Binder design against a Saccharibacteria protein

The target was the pyridoxamine 5'-phosphate oxidase N-terminal domain-containing protein from unclassified Candidatus Saccharibacteria.

Target sequence: MKRLNGMKWKYSPSPSAVRVAMAALEPTSPKEFLQQATHIIVAVVDDEGKPWAVPLGLKSYKHRTFQWFSAVDTVHSRAIARNPEVAVTAYMADPTYGVCARAHAKKQLTLPGGFALYSAEIYEAWYNTGKRIKTNIDVKDL

Starting minibinder sequence: DEDEETYEILKDFLEFLVEMSAGADPDFRKEVRDIIEENIEEVENDEEASKEYLKDELEEYREIFKDI

The two are predicted to dock like this:
């Protein structure tokens, strides 16, 4: 029998089989989603008081905390030095799933070449699962 | 262990630099090469075993930049 992928089958699986196959592709929790993320978007307020958002590759996500490397003189790094308040969003290839978070960011460790390890600890978060209304996440579950 | 965490951060940082330097301008690629070479020298001069697993990765990175 042909699998769900491809969507051009000569015969259609039952609606229940389609839902089961789609559920098996979804992360089971916001924590699992963040543990699978490879990138985040960090939003800051720049030197002129304007919003600025940057995609960042993650070093890690553990215990409500994102970590990444950046040069200290980037727009977002300078903004974090002025004000630790950032917004963070993460999503995967299927953008119907994502986390929106408020976090406090800081430079955690200075590294050679004008780089540093940065961290951002989540204090408020919401999970989007493709429904109209985002679900507030108890950060203790992250 | 603090030493193991420190080397894990260093390992991840060098990997980040190598990935970011791909396709970058020649001056930045040379800066990355210099950072890698400095870390190879530090590891080679350190007799402690905690850095042993990093040596193979540093040599791989040196090969990537050998033509600069």
């Amino acid at each position: 029998m042909k699998r769900l992928n491809g969507m051009k089958w000569k015969y259609s699986p039952s609606p229940s089989a389609v839902r089961v196959a789609m559920a098996a592709l979804e992360p089971t929790s916001p924590k699992e989603f963040l543990q699978q993320a490879t990138h985040i978007i960090v939003a800051v307020v720049d030197d002129e008081g304007k919003p600025w958002a940057v995609p960042l590759g993650l070093k890690s996500y553990k215990h409500r905390t994102f970590q990444w490397f950046s040069a200290v003189d980037t727009v977002h790094s300078r903004a974090i030095a002025r004000n630790p308040e950032v917004a963070v969003t993460a999503y995967m290839a299927d953008p119907t799933y994502g986390v929106c978070a408020r976090a406090h960011a800081k430079k955690q460790l200075t590294l050679p070449g004008g780089f540093a390890l940065y961290s951002a600890e989540i204090y408020e978060a919401w999970y989007n699962t493709g429904k109209r209304i985002k679900t507030n996440i108890d950060v203790k579950d992250l | 262990d603090e030493d193991e965490e420190t080397y894990e951060i260093l390992k991840d940082f060098l990997e980040f630099l190598v990935e970011m330097s791909a396709g970058a301008d020649p001056d930045f690629r040379k800066e990355v090469r210099d950072i890698i070479e400095e870390n190879i020298e530090e590891v080679e001069n350190d007799e402690e075993a905690s850095k042993e697993y990093l040596k193979d990765e540093l040599e791989e990175y040196r090969e990537i930049f050998k033509d600069i």

All structures and binding changes here were computed predictions, and none was measured in the lab.

Trial 1 made the binder replacements T6L in helix 1 and R29L and E31L in helix 2. Only E31 had reached the target, grazing G113. Scored against the target, the variant showed a predicted gain in affinity and became the parent sequence. L31 settled against target G113, L6 brushed target L109, and L29 made no lasting contact. Leucine may have suited the exposed glycine backbone better than a charged glutamate, though its share of the gain was not isolated.

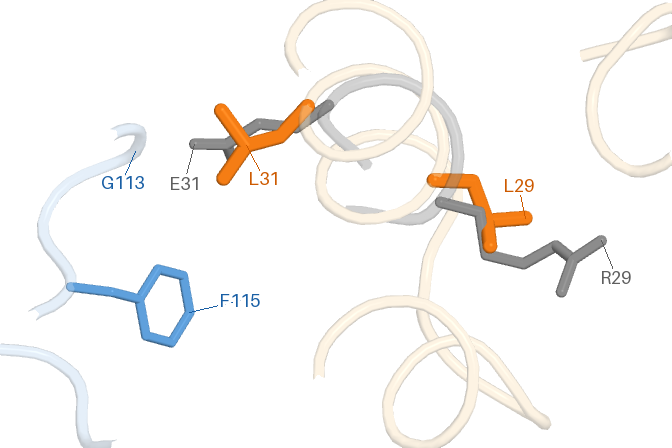
E31L and R29L near target G113 and F115, with old side chains gray, new ones orange and target residues blue. The close-ups each come from a single predicted structure, whose polar contacts are dashed; the text counts only contacts that most of the models share.

Trial 2 made L6M, E8K, I9D and D12F. L6 and E8 had grazed target L109 and K59, respectively. I9 had rested on target K59, L109 and L117, while D12 had touched F69 and formed a salt bridge with K59. When these went into the binder, predicted affinity fell sharply, and the variant was dropped. No reliable complex emerged. Placing a charge against leucines and removing the salt bridge were both plausible causes.

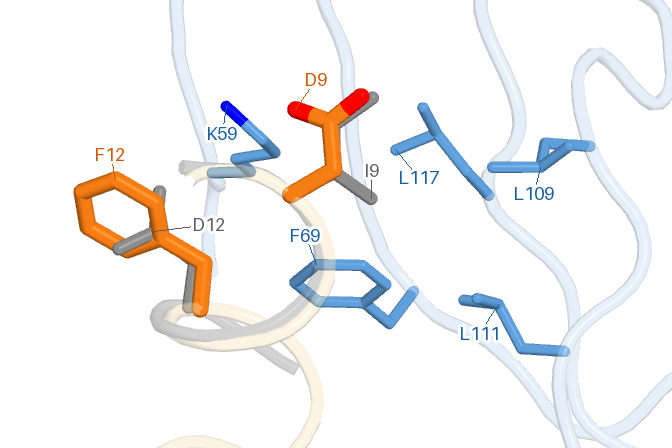
I9D and D12F overlaid on the parent pose, with target K59, F69, L109, L111 and L117.

Trial 3 made V18L in helix 1 and D34N, I35T and N39M in helix 2. Of the old residues, only I35 had touched the target, at P112. With these made, recognition was predicted to improve, and the variant became the parent sequence. T35 met target P112 and G113, M39 reached P112, and L18 and N34 stayed clear. Binder L31 gained target F115 and binder E38 gained P112, which binder F13 lost. Helix 2 apparently fitted this stretch of the target more fully.

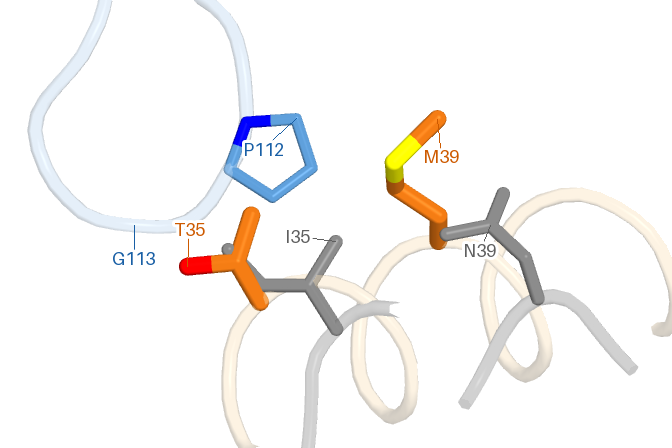
I35T and N39M with target P112 and G113.

Trial 4 made F13N and L31Y. F13 had lain against target F69, L111 and F115, and L31 against G113 and F115. Engineered this way, the binder was predicted to be a far looser partner and was set aside. Its placement on the target was uncertain. A small, polar asparagine probably could not fill the hydrophobic site, and tyrosine may have crowded G113.

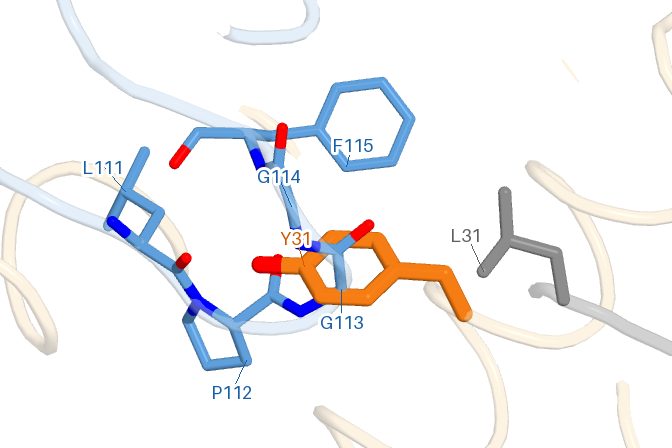
L31Y overlaid on the parent pose, with target L111 through F115.

Trial 5 made M39Y and E42N in helix 2. M39 had leaned on target P112, which E42 had only skimmed. The computed verdict was greatly reduced binding, so the parent sequence stayed. Y39 still met P112 and N42 did not, but the binder shifted, separating its L31 from target F115 and its T35 from G113. The rigid ring may have pushed helix 2 out of place.

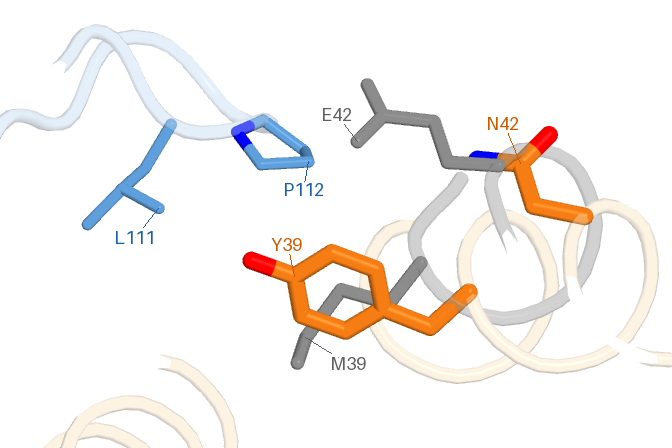
M39Y and E42N with target L111 and P112.

Trial 6 made I9V, L10H, F13V and T35V. I9 had touched target K59, F69, L109 and L117, and L10 had brushed L111. F13 had covered target F69, L111 and F115, and T35 had met P112 and G113. The variant scored as a large predicted loss in affinity and was discarded. No dependable binding geometry was found. The valines at 9 and 13 were hydrophobic but perhaps too short, and valine also favors helices poorly.

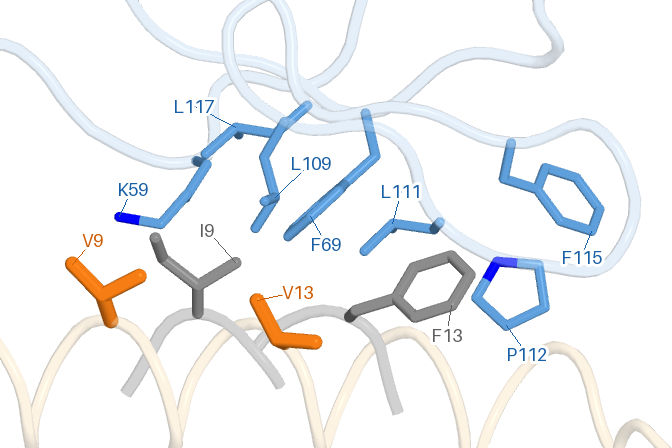
F13V and I9V with target K59, F69, L109, L111, P112, F115 and L117.

Trial 7 made D12E and L17I in helix 1. D12 had paired with target K59 and touched F69, and L17 had rested on F115. With both in the binder, predicted affinity fell steeply, and neither was kept. E12 preserved the salt bridge and the F69 contact, but I17 only grazed F115, the binder moved, and its I9 left target K59. Side-chain length and branching seemed to matter even with charge and hydrophobicity conserved.

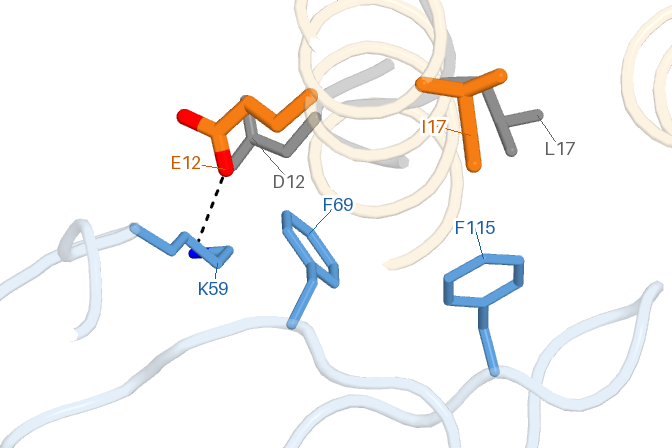
D12E and L17I, with the old binder overlaid on the new pose beside target K59, F69 and F115.

Trial 8 made L6K and F13E. L6 had brushed target L109, while F13 had sat among F69, L111 and F115. Recognition was predicted to deteriorate severely, and the parent sequence was retained. The variant could not be docked with confidence. Burying a carboxylate among nonpolar side chains seemed the likelier cause, since L6 had been peripheral.

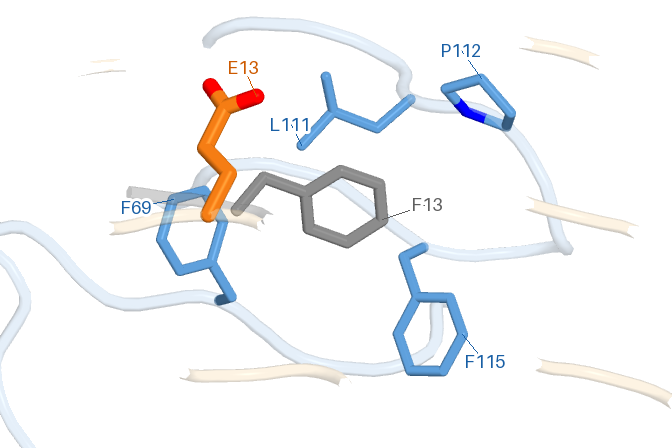
F13E overlaid on the parent pose, with target F69, L111, P112 and F115.

Trial 9 made I9M, D12W, F13M and T35M. In helix 1, the old residues had covered target F69, L109, L111, F115 and L117 and supplied the salt bridge to K59. T35 had touched target P112 and G113. So engineered, the binder was modelled as a much looser partner and was not adopted. No credible complex formed. Flexible methionines may have matched the surface poorly, and tryptophan could not pair with the lysine's charge.

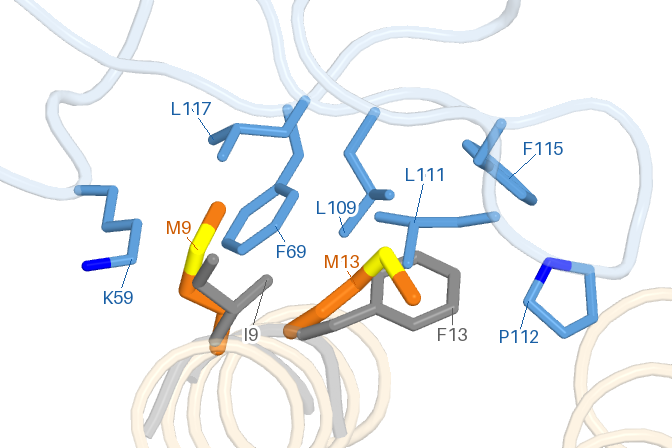
I9M and F13M overlaid on the parent pose, with target K59, F69, L109, L111, P112, F115 and L117.

Trial 10 made R33K and N34D in helix 2, the latter restoring the starting residue. Neither old side chain had held a target contact. The computed verdict was improved binding, and the variant became the parent sequence. K33 and D34 also stayed off the target, so the contacts did not explain the gain.

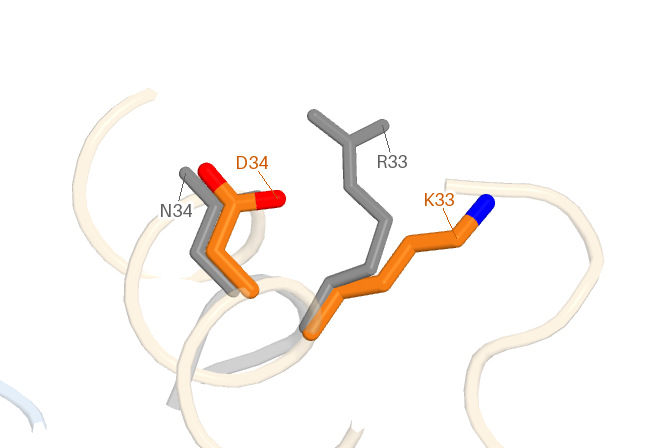
R33K and N34D, with no target residue close enough to draw.

Trial 11 made P26I and D34N, both at helix 2 positions without lasting target contact. Scored against the target, the variant showed essentially no change in predicted affinity, and the parent sequence stayed. Neither new residue engaged the target. Losing D34 at no evident cost argued against crediting it alone for the previous gain.

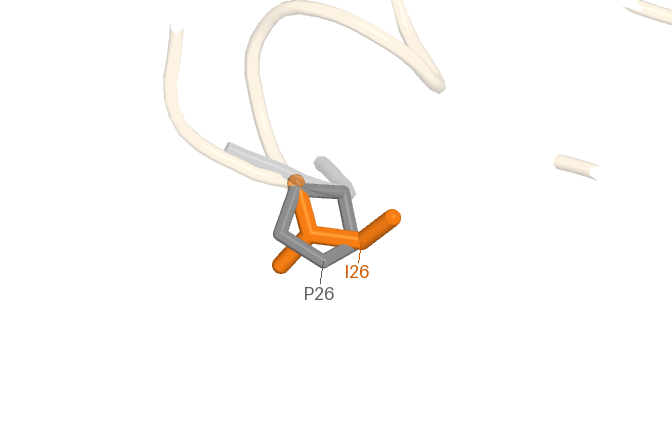
P26I, with no target residue close enough to draw.

Trial 12 made L18W, L31I and T35N. L18 had been clear of the target, L31 had touched G113 and F115, and T35 had touched P112 and G113. When these were introduced, predicted affinity fell heavily, and they were not carried forward. The binding arrangement was left unresolved. Changing both shapes beside target G113 may have spoiled the fit, or tryptophan may have disturbed the binder's own fold.

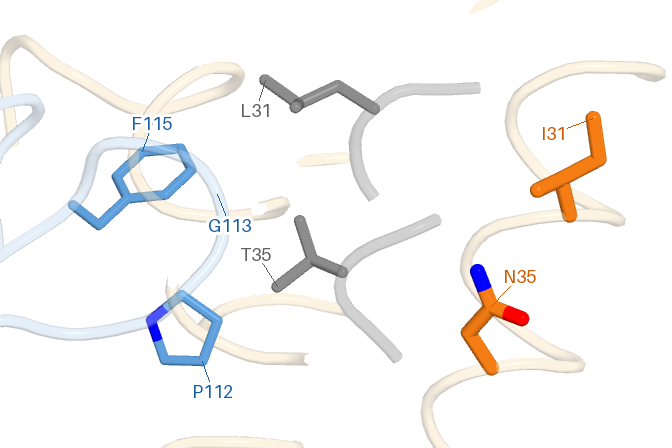
L31I and T35N overlaid on the parent pose, with target P112, G113 and F115.

Trial 13 made L6M, I9K, F16L and E38A. L6 had skimmed target L109, and I9 had met K59, F69, L109 and L117. F16 had spanned target F69 and F115, and E38 had lain against P112. Recognition was expected to deteriorate greatly, so the variant was dropped. It had no trustworthy placement. Lysine at 9 would have faced leucines and the like-charged target K59, while L16 and A38 offered less surface.

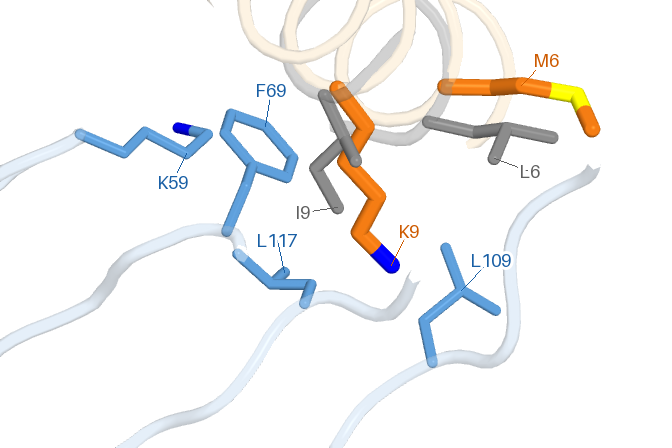
I9K and L6M overlaid on the parent pose, with target K59, F69, L109 and L117.

Trial 14 made F28T in helix 2 and K51M in helix 3. F28 had rested on target F115, and K51 had been away from the interface. With these engineered in, the binder was predicted to be a tighter partner and became the parent sequence. Neither new residue touched the target steadily. Binder M20, however, regained its starting contact with target F115, and binder E38 formed a hydrogen bond to the G113 backbone. Binder I9 lost target F69, and binder L31 lost G113. Removing the ring may have let its neighbors settle more favorably, although K51M could also have contributed.

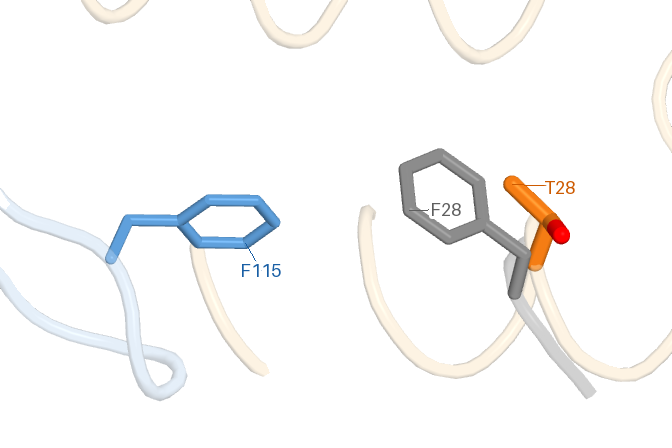
F28T with target F115.

Trial 15 made D12L, L17Y, L31Y and E38F. D12 had met target K59 and F69, L17 and L31 had touched F115, and E38 had contacted P112 and the G113 backbone. The computed verdict was much reduced binding, and the parent sequence stood. No bound structure could be trusted. The replacements removed the acids behind the salt bridge and hydrogen bond, and probably crowded target F115.

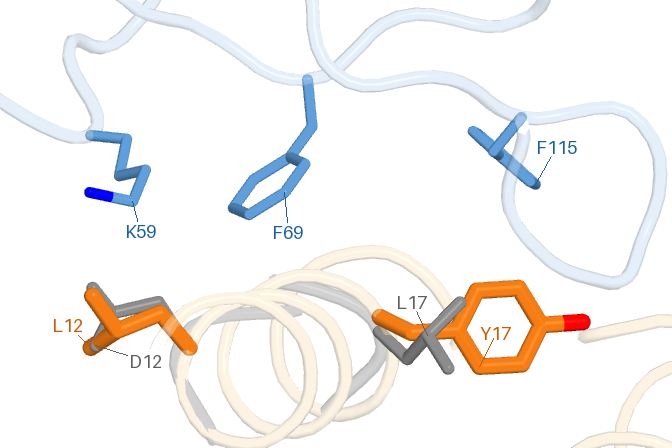
D12L and L17Y with target K59, F69 and F115.

Trial 16 made E5F, L10H, F13Y and F16Y in helix 1. E5 and L10 had grazed target Q108 and L111, respectively. Both phenylalanines had touched target F69 and F115, with F13 also reaching L111. The variant scored as a predicted loss in affinity and was not kept. F5 skimmed target Q67 and Q108, and H10 skimmed L109 and L111. The tyrosines retained the ring contacts, and Y13 added a hydrogen bond to the target P112 backbone. However, binder L17 lost target F115, and binder E38 lost its hydrogen bond. Accommodating the hydroxyls may have cost more than it returned.

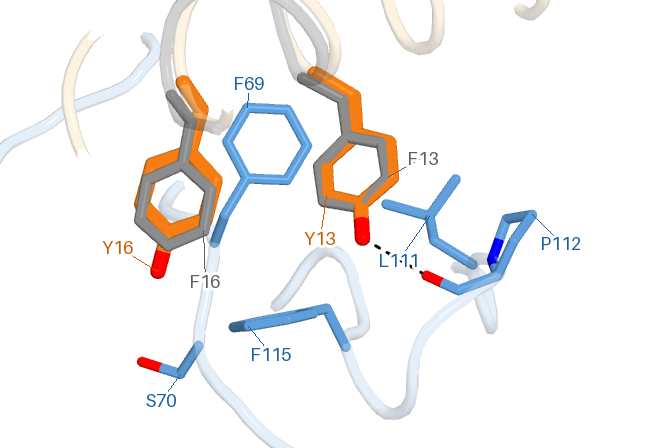
F13Y and F16Y with target F69, S70, L111, P112 and F115.

Trial 17 made I9F, D12Q, F16Q and L31M. I9 had touched target K59, L109 and L117, D12 had met K59 and F69, F16 had spanned F69 and F115, and L31 had met F115. With these in the binder, predicted affinity fell sharply, leaving the parent sequence in place. F9 added target F69 and L111, and M31 kept F115, but Q12 lacked the salt bridge and Q16 lost F115. Wider contact at 9 apparently could not offset those losses.

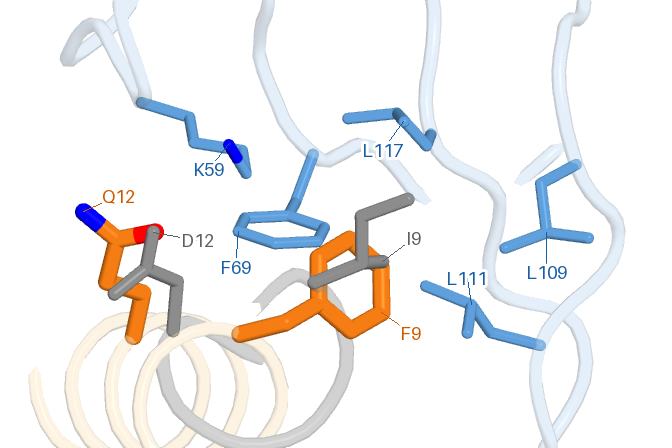
I9F and D12Q with target K59, F69, L109, L111 and L117.

Trial 18 made F13M, F16Y, L31I and M39L. F13 had contacted target F69, L111 and F115, F16 had met F69 and F115, L31 had touched F115, and M39 had touched P112. Recognition was predicted to deteriorate greatly, and the variant was set aside. Each new residue kept the same partners, and binder I9 regained target F69. The contacts did not explain the loss, though a poorer fit without the ring at 13 was possible.

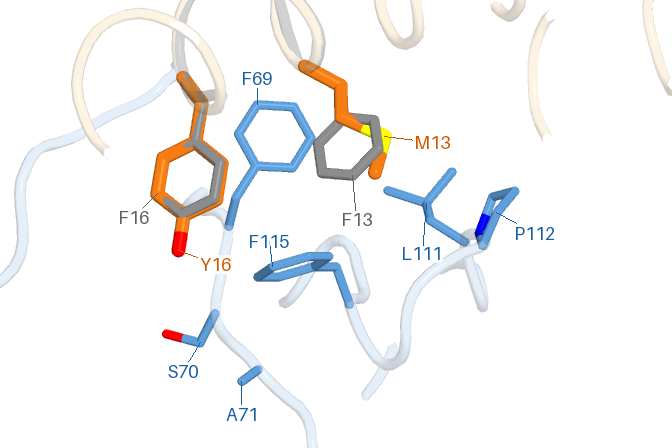
F13M and F16Y with target F69, S70, A71, L111, P112 and F115.

The best design came from trial 14. It carried T6L, V18L, F28T, R29L, E31L, R33K, I35T, N39M and K51M, and was predicted to bind far better than the start, with a confidently modelled interface.

Final sequence: DEDEELYEILKDFLEFLLEMSAGADPDTLKLVKDTIEEMIEEVENDEEASMEYLKDELEEYREIFKDI

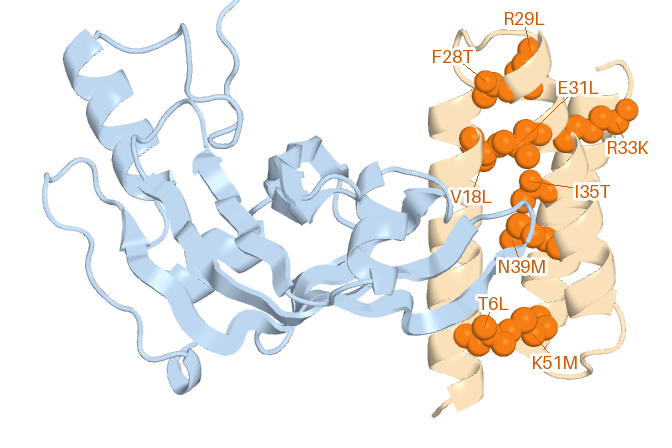
The final complex, with the target pale blue, the binder pale orange and side chains that differ from the start as orange spheres.

The predictions favored a binder that covers this target's hydrophobic strands with closely fitted side chains from helix 1. That meant isoleucine at 9 against target L109 and L117, and phenylalanines at 13 and 16 against F69 and F115, with F13 also reaching L111. Aspartate at 12 supplied the salt bridge to target K59. Binder L17, M20 and L31 gathered around target F115, where a further ring at 28 appeared unnecessary. Along helix 2, the favored design set a small threonine at 35 and a flexible methionine at 39 against target P112, with glutamate at 38 bonding to the G113 backbone.

The predictions argued against charges at binder positions 9 and 13, smaller or more polar residues at 13 and 16, loss of the aspartate at 12, and tyrosine at 31 or 39. Even variants with conservative interface replacements fared badly, while the gains came in trials that changed helix 2 and left the central contacts of helix 1 unedited. Because every trial combined replacements, these preferences for individual positions remained inferences.